Side-chain replacements in a minibinder against ribonuclease P protein component 2

The starting design was a helical minibinder of 77 residues, modelled with its first two helices and their connecting loop lying against ribonuclease P protein component 2 from a Methanosarcinales archaeon. All structures and changes in binding described here were computed, and none was confirmed by measurement.

Target sequence: MVMRLLPSLRERRRYLAFEMLSENAITRRDFNRELERGALSLLGDSGASECRMSLLLFDGAQGKGRGWGIIRCVHTHTLETRAAIATICEVGGSRVAVRVIGTSGTVKGAKRFFD

Starting binder sequence: SLAERFREAVEALARLPGFSPEDFIENLKSAKEDLESFSAKEGPNPGVEELIEAIEEMIEELEILEEEEEEEEEEEE

Predicted structure:
């Protein structure tokens, strides 16, 4: 039985669902670069690393409606991650506005914010 | 500065078809809350504080504009 090793030794993860308004369609690569740049600028190397951000899902508004996505971070750095996202205002030469619309402990839960 | 770039982004996005001042005000309030929570936890950051102030000004400007438009409609009736 491994339960005593798991809860206190594992990083708990949070999944931030976001929407994005943009002038043009945004690529996943350009968004991820800007997310990383913004996190480094706001938090420094150490602070950005501690968030352990990962862009899991991304739709850059290439069809209809707004862009959207899901970013993973550790539970202890959700505020820092949300702040880094809030500073994003331009991606690949296109102006954007990004809003975190929900937080969940699971990917399935985060996806429900888009229903 | 980040605050200036942010204001430029808001202005550019306001020109898009289907612009919704209410949605934009909500977006700005959400960003302000996240930045304020960060500042409360991590301590003052001049760039973040400047951005918060700029966002507050933009929210106020949009809310005033909506109020003026509503008053003009009432006067025409």
């Amino acid at each position: 039985m491994v339960m005593r090793l798991l809860p206190s030794l594992r990083e708990r993860r949070r999944y931030l669902a976001f929407e994005m308004l943009s002038e043009n369609a945004i690529t996943r690569r350009d968004f991820n670069r800007e997310l990383e740049r913004g996190a480094l600028s706001l938090l420094g190397d150490s602070g950005a690393s501690e968030c352990r951000m990962s862009l899991l899902l991304f739709d850059g508004a290439q069809g209809k409606g707004r862009g959207w996505g899901i970013i993973r971070c550790v539970h202890t750095h959700t505020l820092e991650t949300r702040a880094a996202i809030a500073t994003i205002c331009e991606v690949g030469g296109s102006r954007v506005a990004v809003r975190v619309i929900g937080t969940s402990g699971t990917v399935k839960g985060a996806k429900r914010f888009f229903d | 500065s980040l605050a200036e770039r942010f204001r430029e982004a808001v202005e550019a996005l306001a020109r898009l078809p289907g612009f919704s001042p209410e949605d934009f005000i909500e977006n700005l309030k959400s960003a302000k809350e996240d930045l304020e929570s960060f500042s409360a936890k991590e301590g003052p950051n001049p760039g973040v504080e400047e951005l918060i102030e700029a966002i507050e000004e933009m929210i106020e400007e949009l809310e005033i504009l909506e109020e003026e438009e509503e008053e003009e409609e009432e006067e025409e009736e």

On the binder's first helix, Leu2 rested on target Thr87, Arg5 paired with target Glu90, and Leu13 lay across target strand residues including Leu21, Val96 and Ala97. On the second helix, Phe24 covered target Ala97, Leu35 met target Ala83 and Ala86, and Phe38 sat among target Leu42, Leu43, Glu80 and Ala83. Binder Asp23, Asp34 and Lys41 formed salt bridges with target Arg66, Arg82 and Glu80, respectively. Each variant was made from, and compared with, the best binder up to that point, called the parent sequence.

In models of the complex, the p.Leu2Ala+p.Arg5Gln variant bound far less favorably than the parent sequence. Alanine gave up the leucine's contact with target Thr87. Glutamine removed a positive charge from near target Arg37, but it also lost the salt bridge to target Glu90 and only grazed target Cys89. The start of the first helix seemed to need at least one of the original side chains, and both stayed.

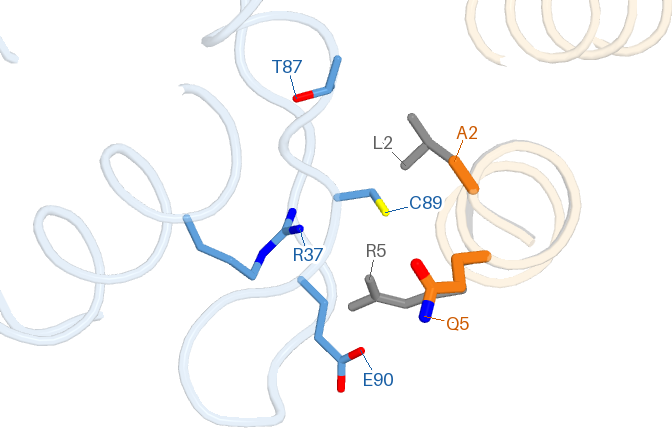
The p.Leu2Ala+p.Arg5Gln replacements, with old side chains in gray, new ones in orange, and target Arg37, Thr87, Cys89 and Glu90 in blue. Each close-up shows one of several predicted models, with close polar atoms joined by dashes; the discussion ignores those that don't recur across predictions.

Once p.Val10Ile was made, the binder was predicted to grip the target more tightly. Valine had made no lasting contact from this spot on the first helix, whereas isoleucine, one carbon larger, just reached target Ala97. Binder Leu13 gained contact with target Glu23, and binder Phe19 with target Leu21 and Gly65, although binder Arg5 lost its bridge to target Glu90. The benefit may have come from how the helix and loop settled around the larger side chain. Ile10 was carried forward.

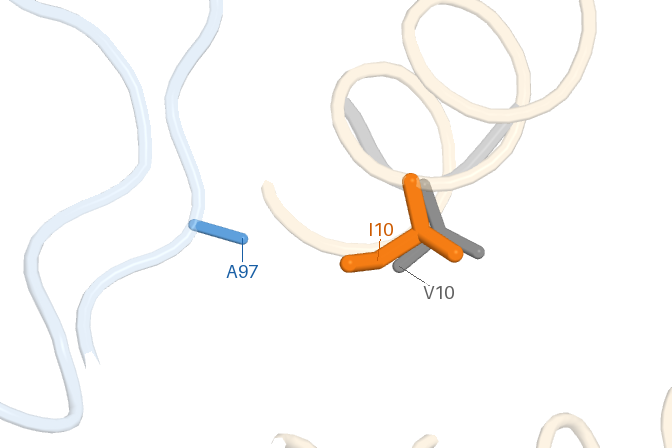
The p.Val10Ile replacement beside target Ala97.

The next variant, p.Phe38Met, was a large computed regression. Methionine still reached target Leu42, Glu80 and Ala83 from the second helix, but missed target Leu43, and binder Phe6 lost contact with target Cys89. A thin, flexible chain probably covered this helical patch less well than a broad, rigid ring, even though both are hydrophobic. Phe38 stayed.

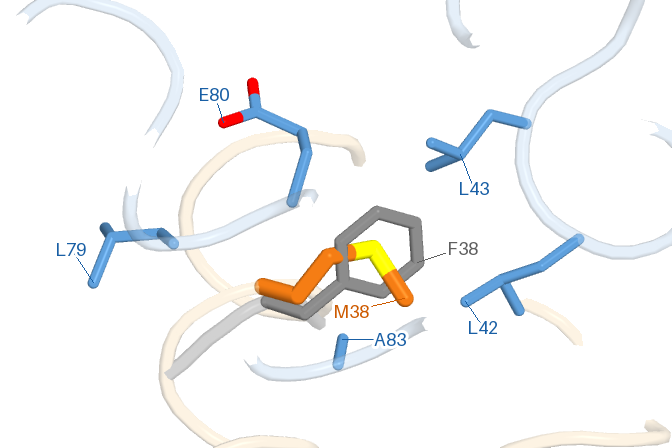
The p.Phe38Met replacement among target Leu42, Leu43, Leu79, Glu80 and Ala83.

Adding p.Ala9Asn+p.Leu16Glu was predicted to make binding tighter. Asn9 lay against target Cys89 and Arg95, as alanine had. In the loop, Leu16 had leaned on target Glu23, while glutamate formed a salt bridge with target Lys64 despite sitting near that like charge. Binder Arg5 also gained bridges to target Glu34 and Glu90 and contact with target Cys89, while binder Leu13 and Phe19 let go of target Ser22 and Arg66, respectively. The added charge pairs were a plausible cause, but neither replacement was tested alone. Both entered the parent sequence.

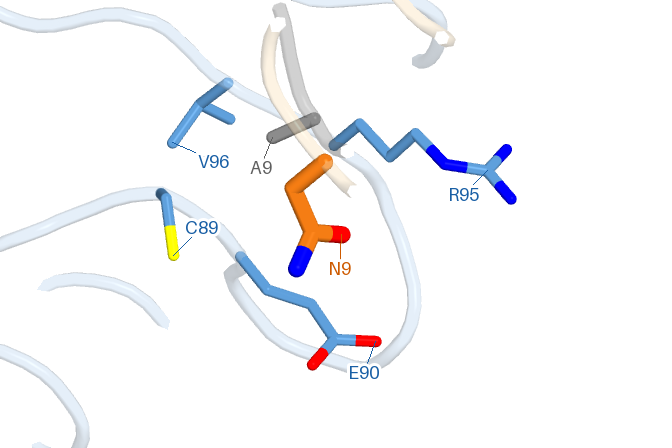
The p.Ala9Asn replacement with target Cys89, Glu90, Arg95 and Val96.

Modelled with the target, p.Phe24Leu+p.Val48Phe bound much less favorably and was set aside. Phe24 had covered target Leu21 and Ala97, which the smaller leucine only brushed. On the third helix, Phe48 made fuller contact with target Leu42 than valine had, while binder Leu2 came off target Thr87. Thinner packing over the target's strands may have been the cost, though the added bulk at binder position 48 could also have contributed.

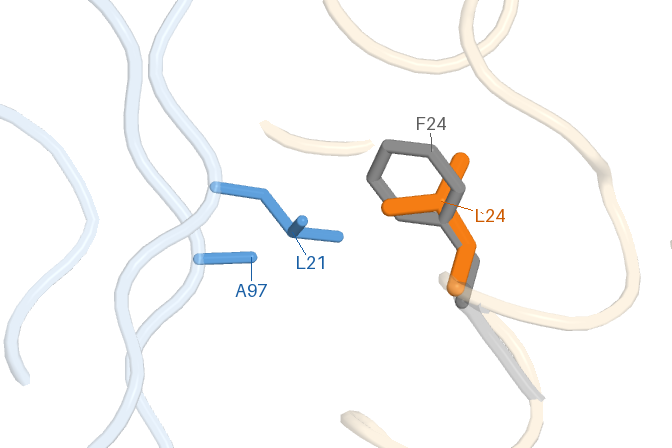
The p.Phe24Leu replacement next to target Leu21 and Ala97.

With p.Phe6Asp in place, the binder was expected to hold the target far more loosely. Phe6 had rested on target Thr87 and Cys89 from the first helix. The variant could not be placed reliably on the target, so its contacts were unknown. Exchanging a large nonpolar ring for a small charged group that is costly to strip of water was a likely cause, and Phe6 was retained.

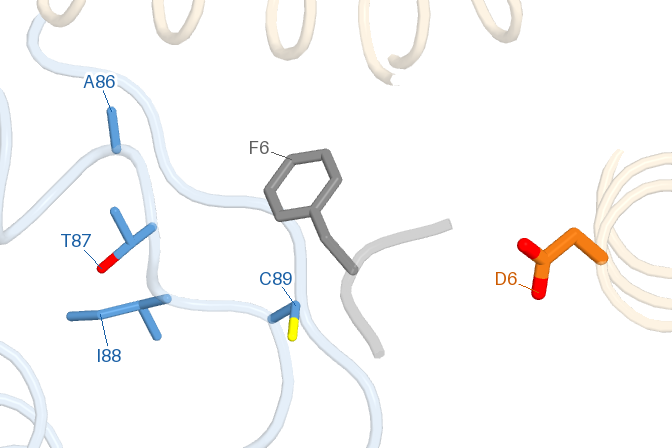
The p.Phe6Asp replacement, laid onto the parent sequence's pose, with target Ala86, Thr87, Ile88 and Cys89.

For p.Asn9Tyr+p.Glu16Tyr, the prediction was a large step back from the parent sequence. Tyr9 kept the contacts with target Cys89 and Arg95 and added target Glu90. Tyr16 lay on target Glu23 but gave up the salt bridge to target Lys64, which also lost its contacts with binder Pro17 and Phe19. Binder Arg5 no longer paired with target Glu34. The extra aromatic surface apparently did not repay these losses, and neither tyrosine was kept.

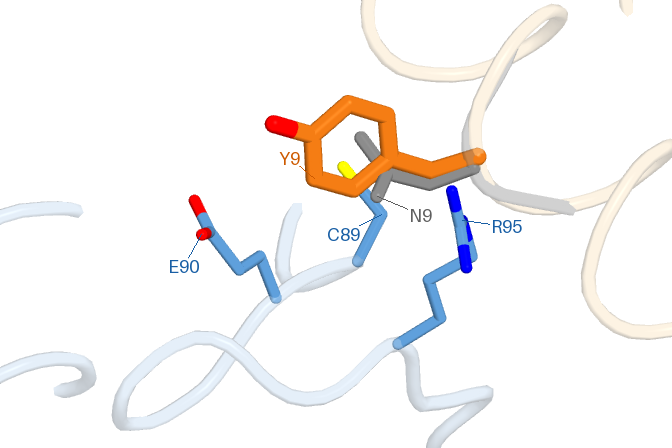
The p.Asn9Tyr replacement beside target Cys89, Glu90 and Arg95.

Introducing p.Pro17Gly left predicted binding about the same. This loop residue made its hydrogen bond to target Lys64 through the backbone, which glycine could supply too. Binder Leu13 lost contact with target Ala97 and binder Glu16 lost its bridge to target Lys64, suggesting that the bridge alone was not decisive. The parent sequence kept proline.

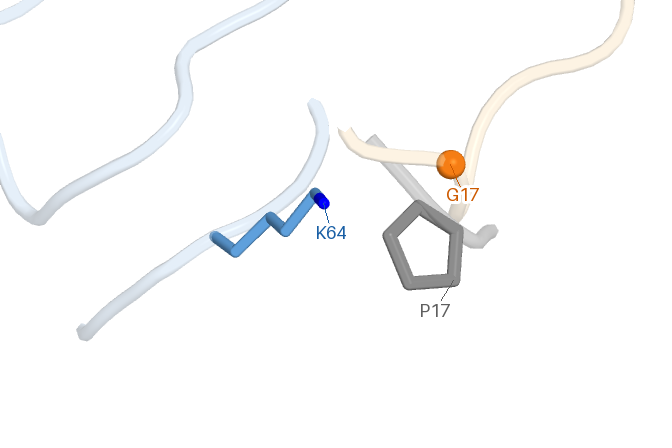
The p.Pro17Gly replacement near target Lys64.

In the computed complex, p.Asn9Val bound far less favorably. Valine touched target Cys89 and Arg95 just as asparagine had, so the local contacts did not explain the result. Nearby, binder Arg5 lost both its bridge to target Glu34 and its proximity to target Arg37, and binder Ile10 came off target Ala97. Valine branches close to the backbone and may have shifted the helix. Asn9 stayed.

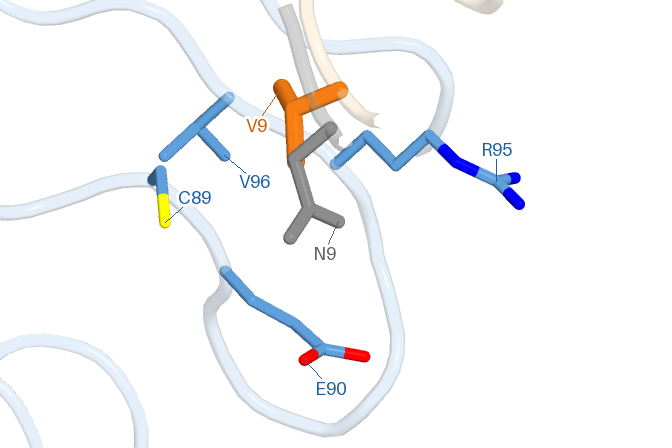
The p.Asn9Val replacement with target Cys89, Glu90, Arg95 and Val96.

After p.Lys41Ser, the modelled grip was about as tight as before. Near the end of the second helix, lysine had hydrogen-bonded to the backbone of target Thr76, lain against target Leu79 and Glu80, and formed a salt bridge with the latter. Serine only skimmed target Leu79, and binder Phe19 lost contact with target Gly65. Perhaps water competed well enough at this edge that the lysine's interactions were worth little. With no gain, serine was not adopted.

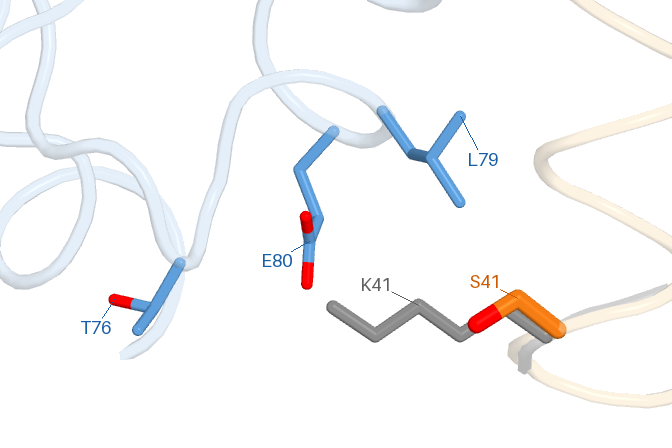
The p.Lys41Ser replacement beside target Thr76, Leu79 and Glu80.

The p.Glu26Phe+p.Glu42Tyr variant amounted to no real change in predicted binding. On the second helix, Phe26 exchanged a salt bridge with target Arg99 for packing against it, while Tyr42 turned a like-charge approach to target Glu80 into packing and a hydrogen bond. Binder Leu13 gained target Ser22 and binder Phe38 gained target Leu79, but binder Lys41 lost some of its contacts. Gains and losses may have cancelled, and the parent sequence stood.

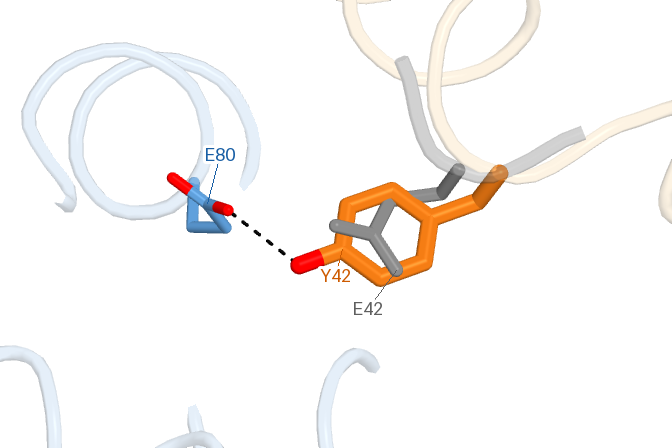
The p.Glu42Tyr replacement next to target Glu80.

Adding p.Phe19Leu+p.Asp34Trp was expected to make binding much weaker. From the loop, Phe19 had covered target Leu21, Ser22, Lys64 and Gly65, while Asp34 on the second helix had paired with target Arg82. No trustworthy arrangement of the new complex emerged. The smaller loop side chain, the lost charge pair or the bulk of tryptophan could each have been responsible, and both replacements were dropped.

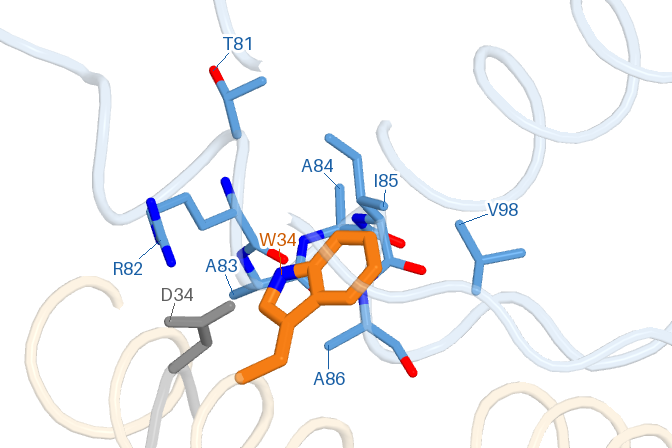
The p.Asp34Trp replacement, laid onto the parent sequence's pose, with target Thr81 through Ala86 and Val98.

In the modelled complex, p.Ala31Asn bound more favorably than the parent sequence. Alanine, midway along the second helix, had scarcely reached target Ala86. Asparagine settled against that residue and hydrogen-bonded to the backbone of target Val98. Its short amide seemed well suited to a strand backbone group that a methyl group could not satisfy. Asn31 joined the parent sequence.

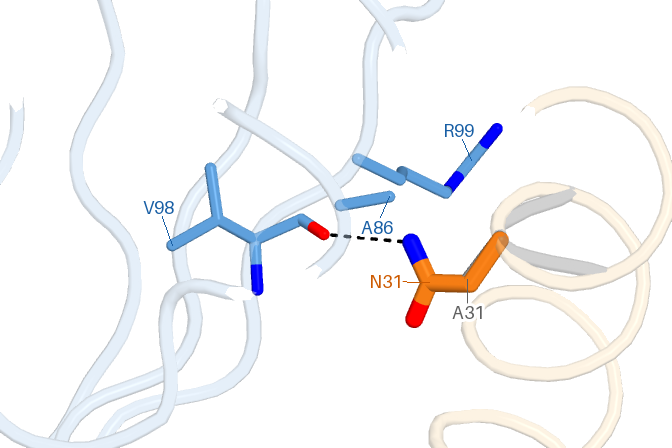
The p.Ala31Asn replacement with target Ala86, Val98 and Arg99.

Once p.Phe6Tyr was made, the binder was predicted to hold on about as tightly. Tyrosine lay on target Thr87 and Cys89 just as phenylalanine had. Taken with the aspartate variant, this suggested that the ring mattered and that an added hydroxyl was merely tolerated. Phe6 remained.

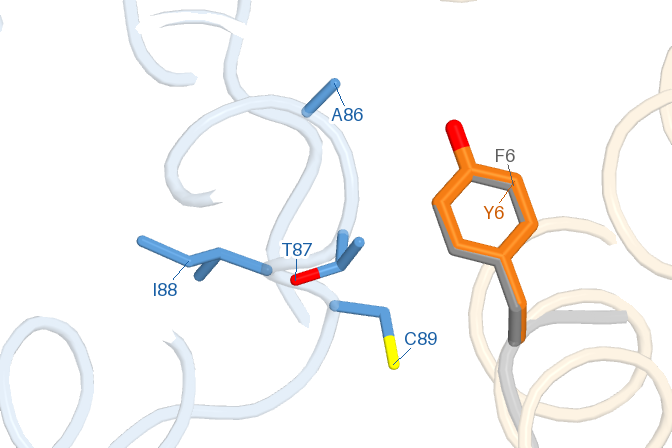
The p.Phe6Tyr replacement beside target Ala86, Thr87, Ile88 and Cys89.

The computed result for p.Asn9Leu was a large regression. Leucine kept target Arg95 but traded target Cys89 for target Val96 and Ala97. Binder Asn27 lost its hydrogen bond to the backbone of target Val98, and binder Lys41 no longer lay against target Glu80. Since leucine suits helices well, valine's branching could not be the whole story at this position. Larger nonpolar side chains seemed to disturb the neighboring polar contacts, and Asn9 was kept.

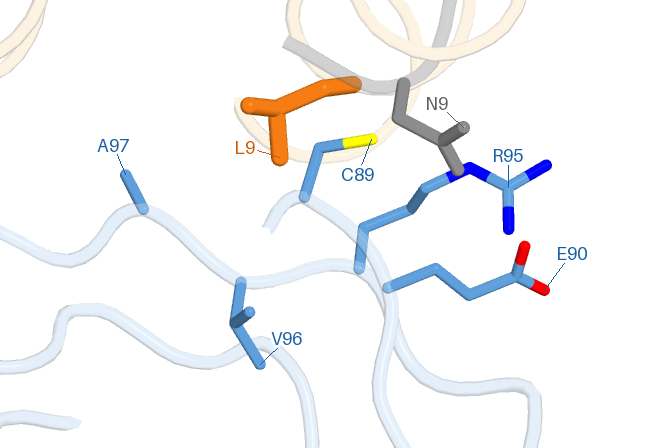
The p.Asn9Leu replacement among target Cys89, Glu90, Arg95, Val96 and Ala97.

Introducing p.Ala12Gly made essentially no difference to predicted binding. Without the methyl group, this first-helix position only brushed target Arg95, while binder Leu13 picked up target Leu21 and Ser22. The alanine contact was probably minor or compensated for, and the parent sequence was unchanged.

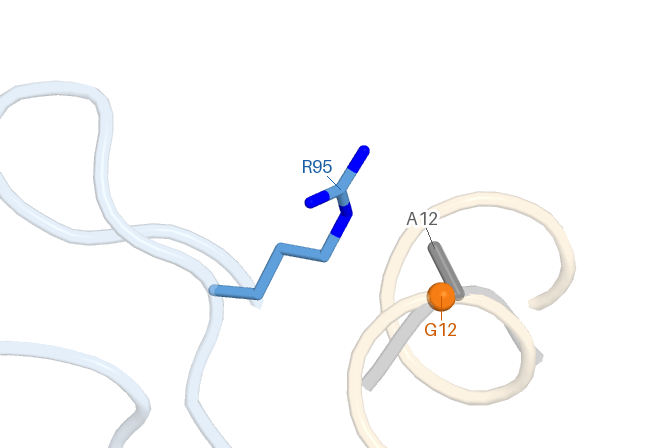
The p.Ala12Gly replacement next to target Arg95.

Modelled against the target, p.Glu77Gln bound about as favorably as the parent sequence. Neither side chain made a lasting target contact from the binder's C-terminus, so removing the charge presumably had little to act on. Glu77 stayed.

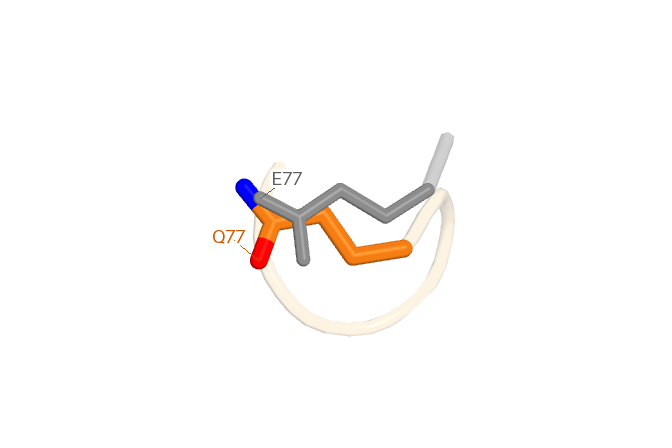
The p.Glu77Gln replacement, with no target residue close enough to be drawn.

With p.Pro17Val+p.Asn27Val, the expected grip was about as tight as that of the parent sequence. Val17 preserved the loop's backbone hydrogen bond to target Lys64. On the second helix, Val27 still lay against target Ala97 and Arg99 but lacked the hydrogen bond to the backbone of target Val98. That bond may have been dispensable because binder Asn31 also reached the same residue. Neither valine was carried forward.

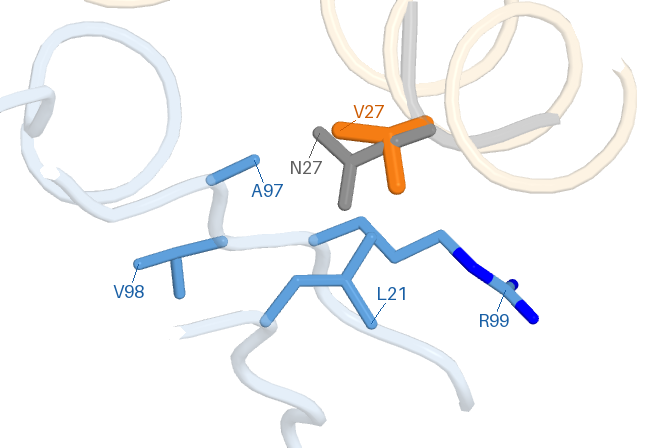
The p.Asn27Val replacement with target Leu21, Ala97, Val98 and Arg99.

The best design overall was p.Ala9Asn+p.Val10Ile+p.Leu16Glu+p.Ala31Asn. It was predicted to bind far better than the starting design, and its interface was modelled with confidence.

Final binder sequence: SLAERFRENIEALAREPGFSPEDFIENLKSNKEDLESFSAKEGPNPGVEELIEAIEEMIEELEILEEEEEEEEEEEE

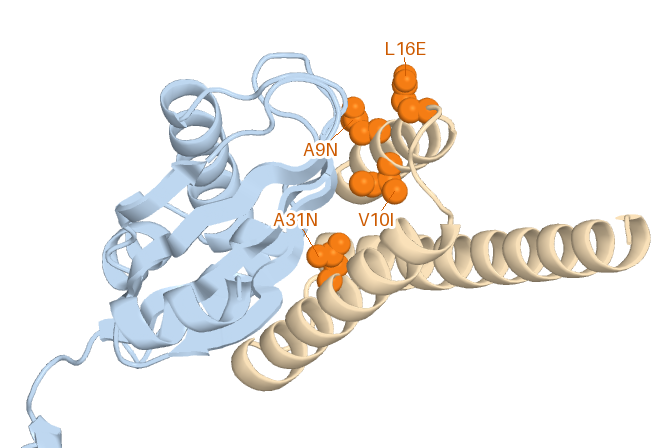
The whole final complex, with the target in pale blue, the binder in pale orange, and side chains that differ from the start as orange spheres.

For this target, the predictions favored an aromatic ring at binder position 6, over target Thr87 and Cys89, and phenylalanine at binder position 38, against target Leu42, Leu43 and Ala83. Binder Phe19, Phe24, Leu2, Arg5 and Asp34 also looked worth keeping, although that evidence came only from paired replacements. Around these, the models preferred binder Ile10 reaching toward target Ala97, binder Asn31 bonding to the backbone of target Val98, and binder Asn9 together with Glu16, the latter near target Lys64.

Binder positions 12, 17, 26, 27, 41, 42 and 77 tolerated the replacements tried, some of them in pairs, without predicted gain. The predictions argued against aspartate at binder position 6, against shrinking the interface phenylalanines, and against larger hydrophobic side chains at binder position 9, where a small polar amide beside target Cys89 and Arg95 fared much better.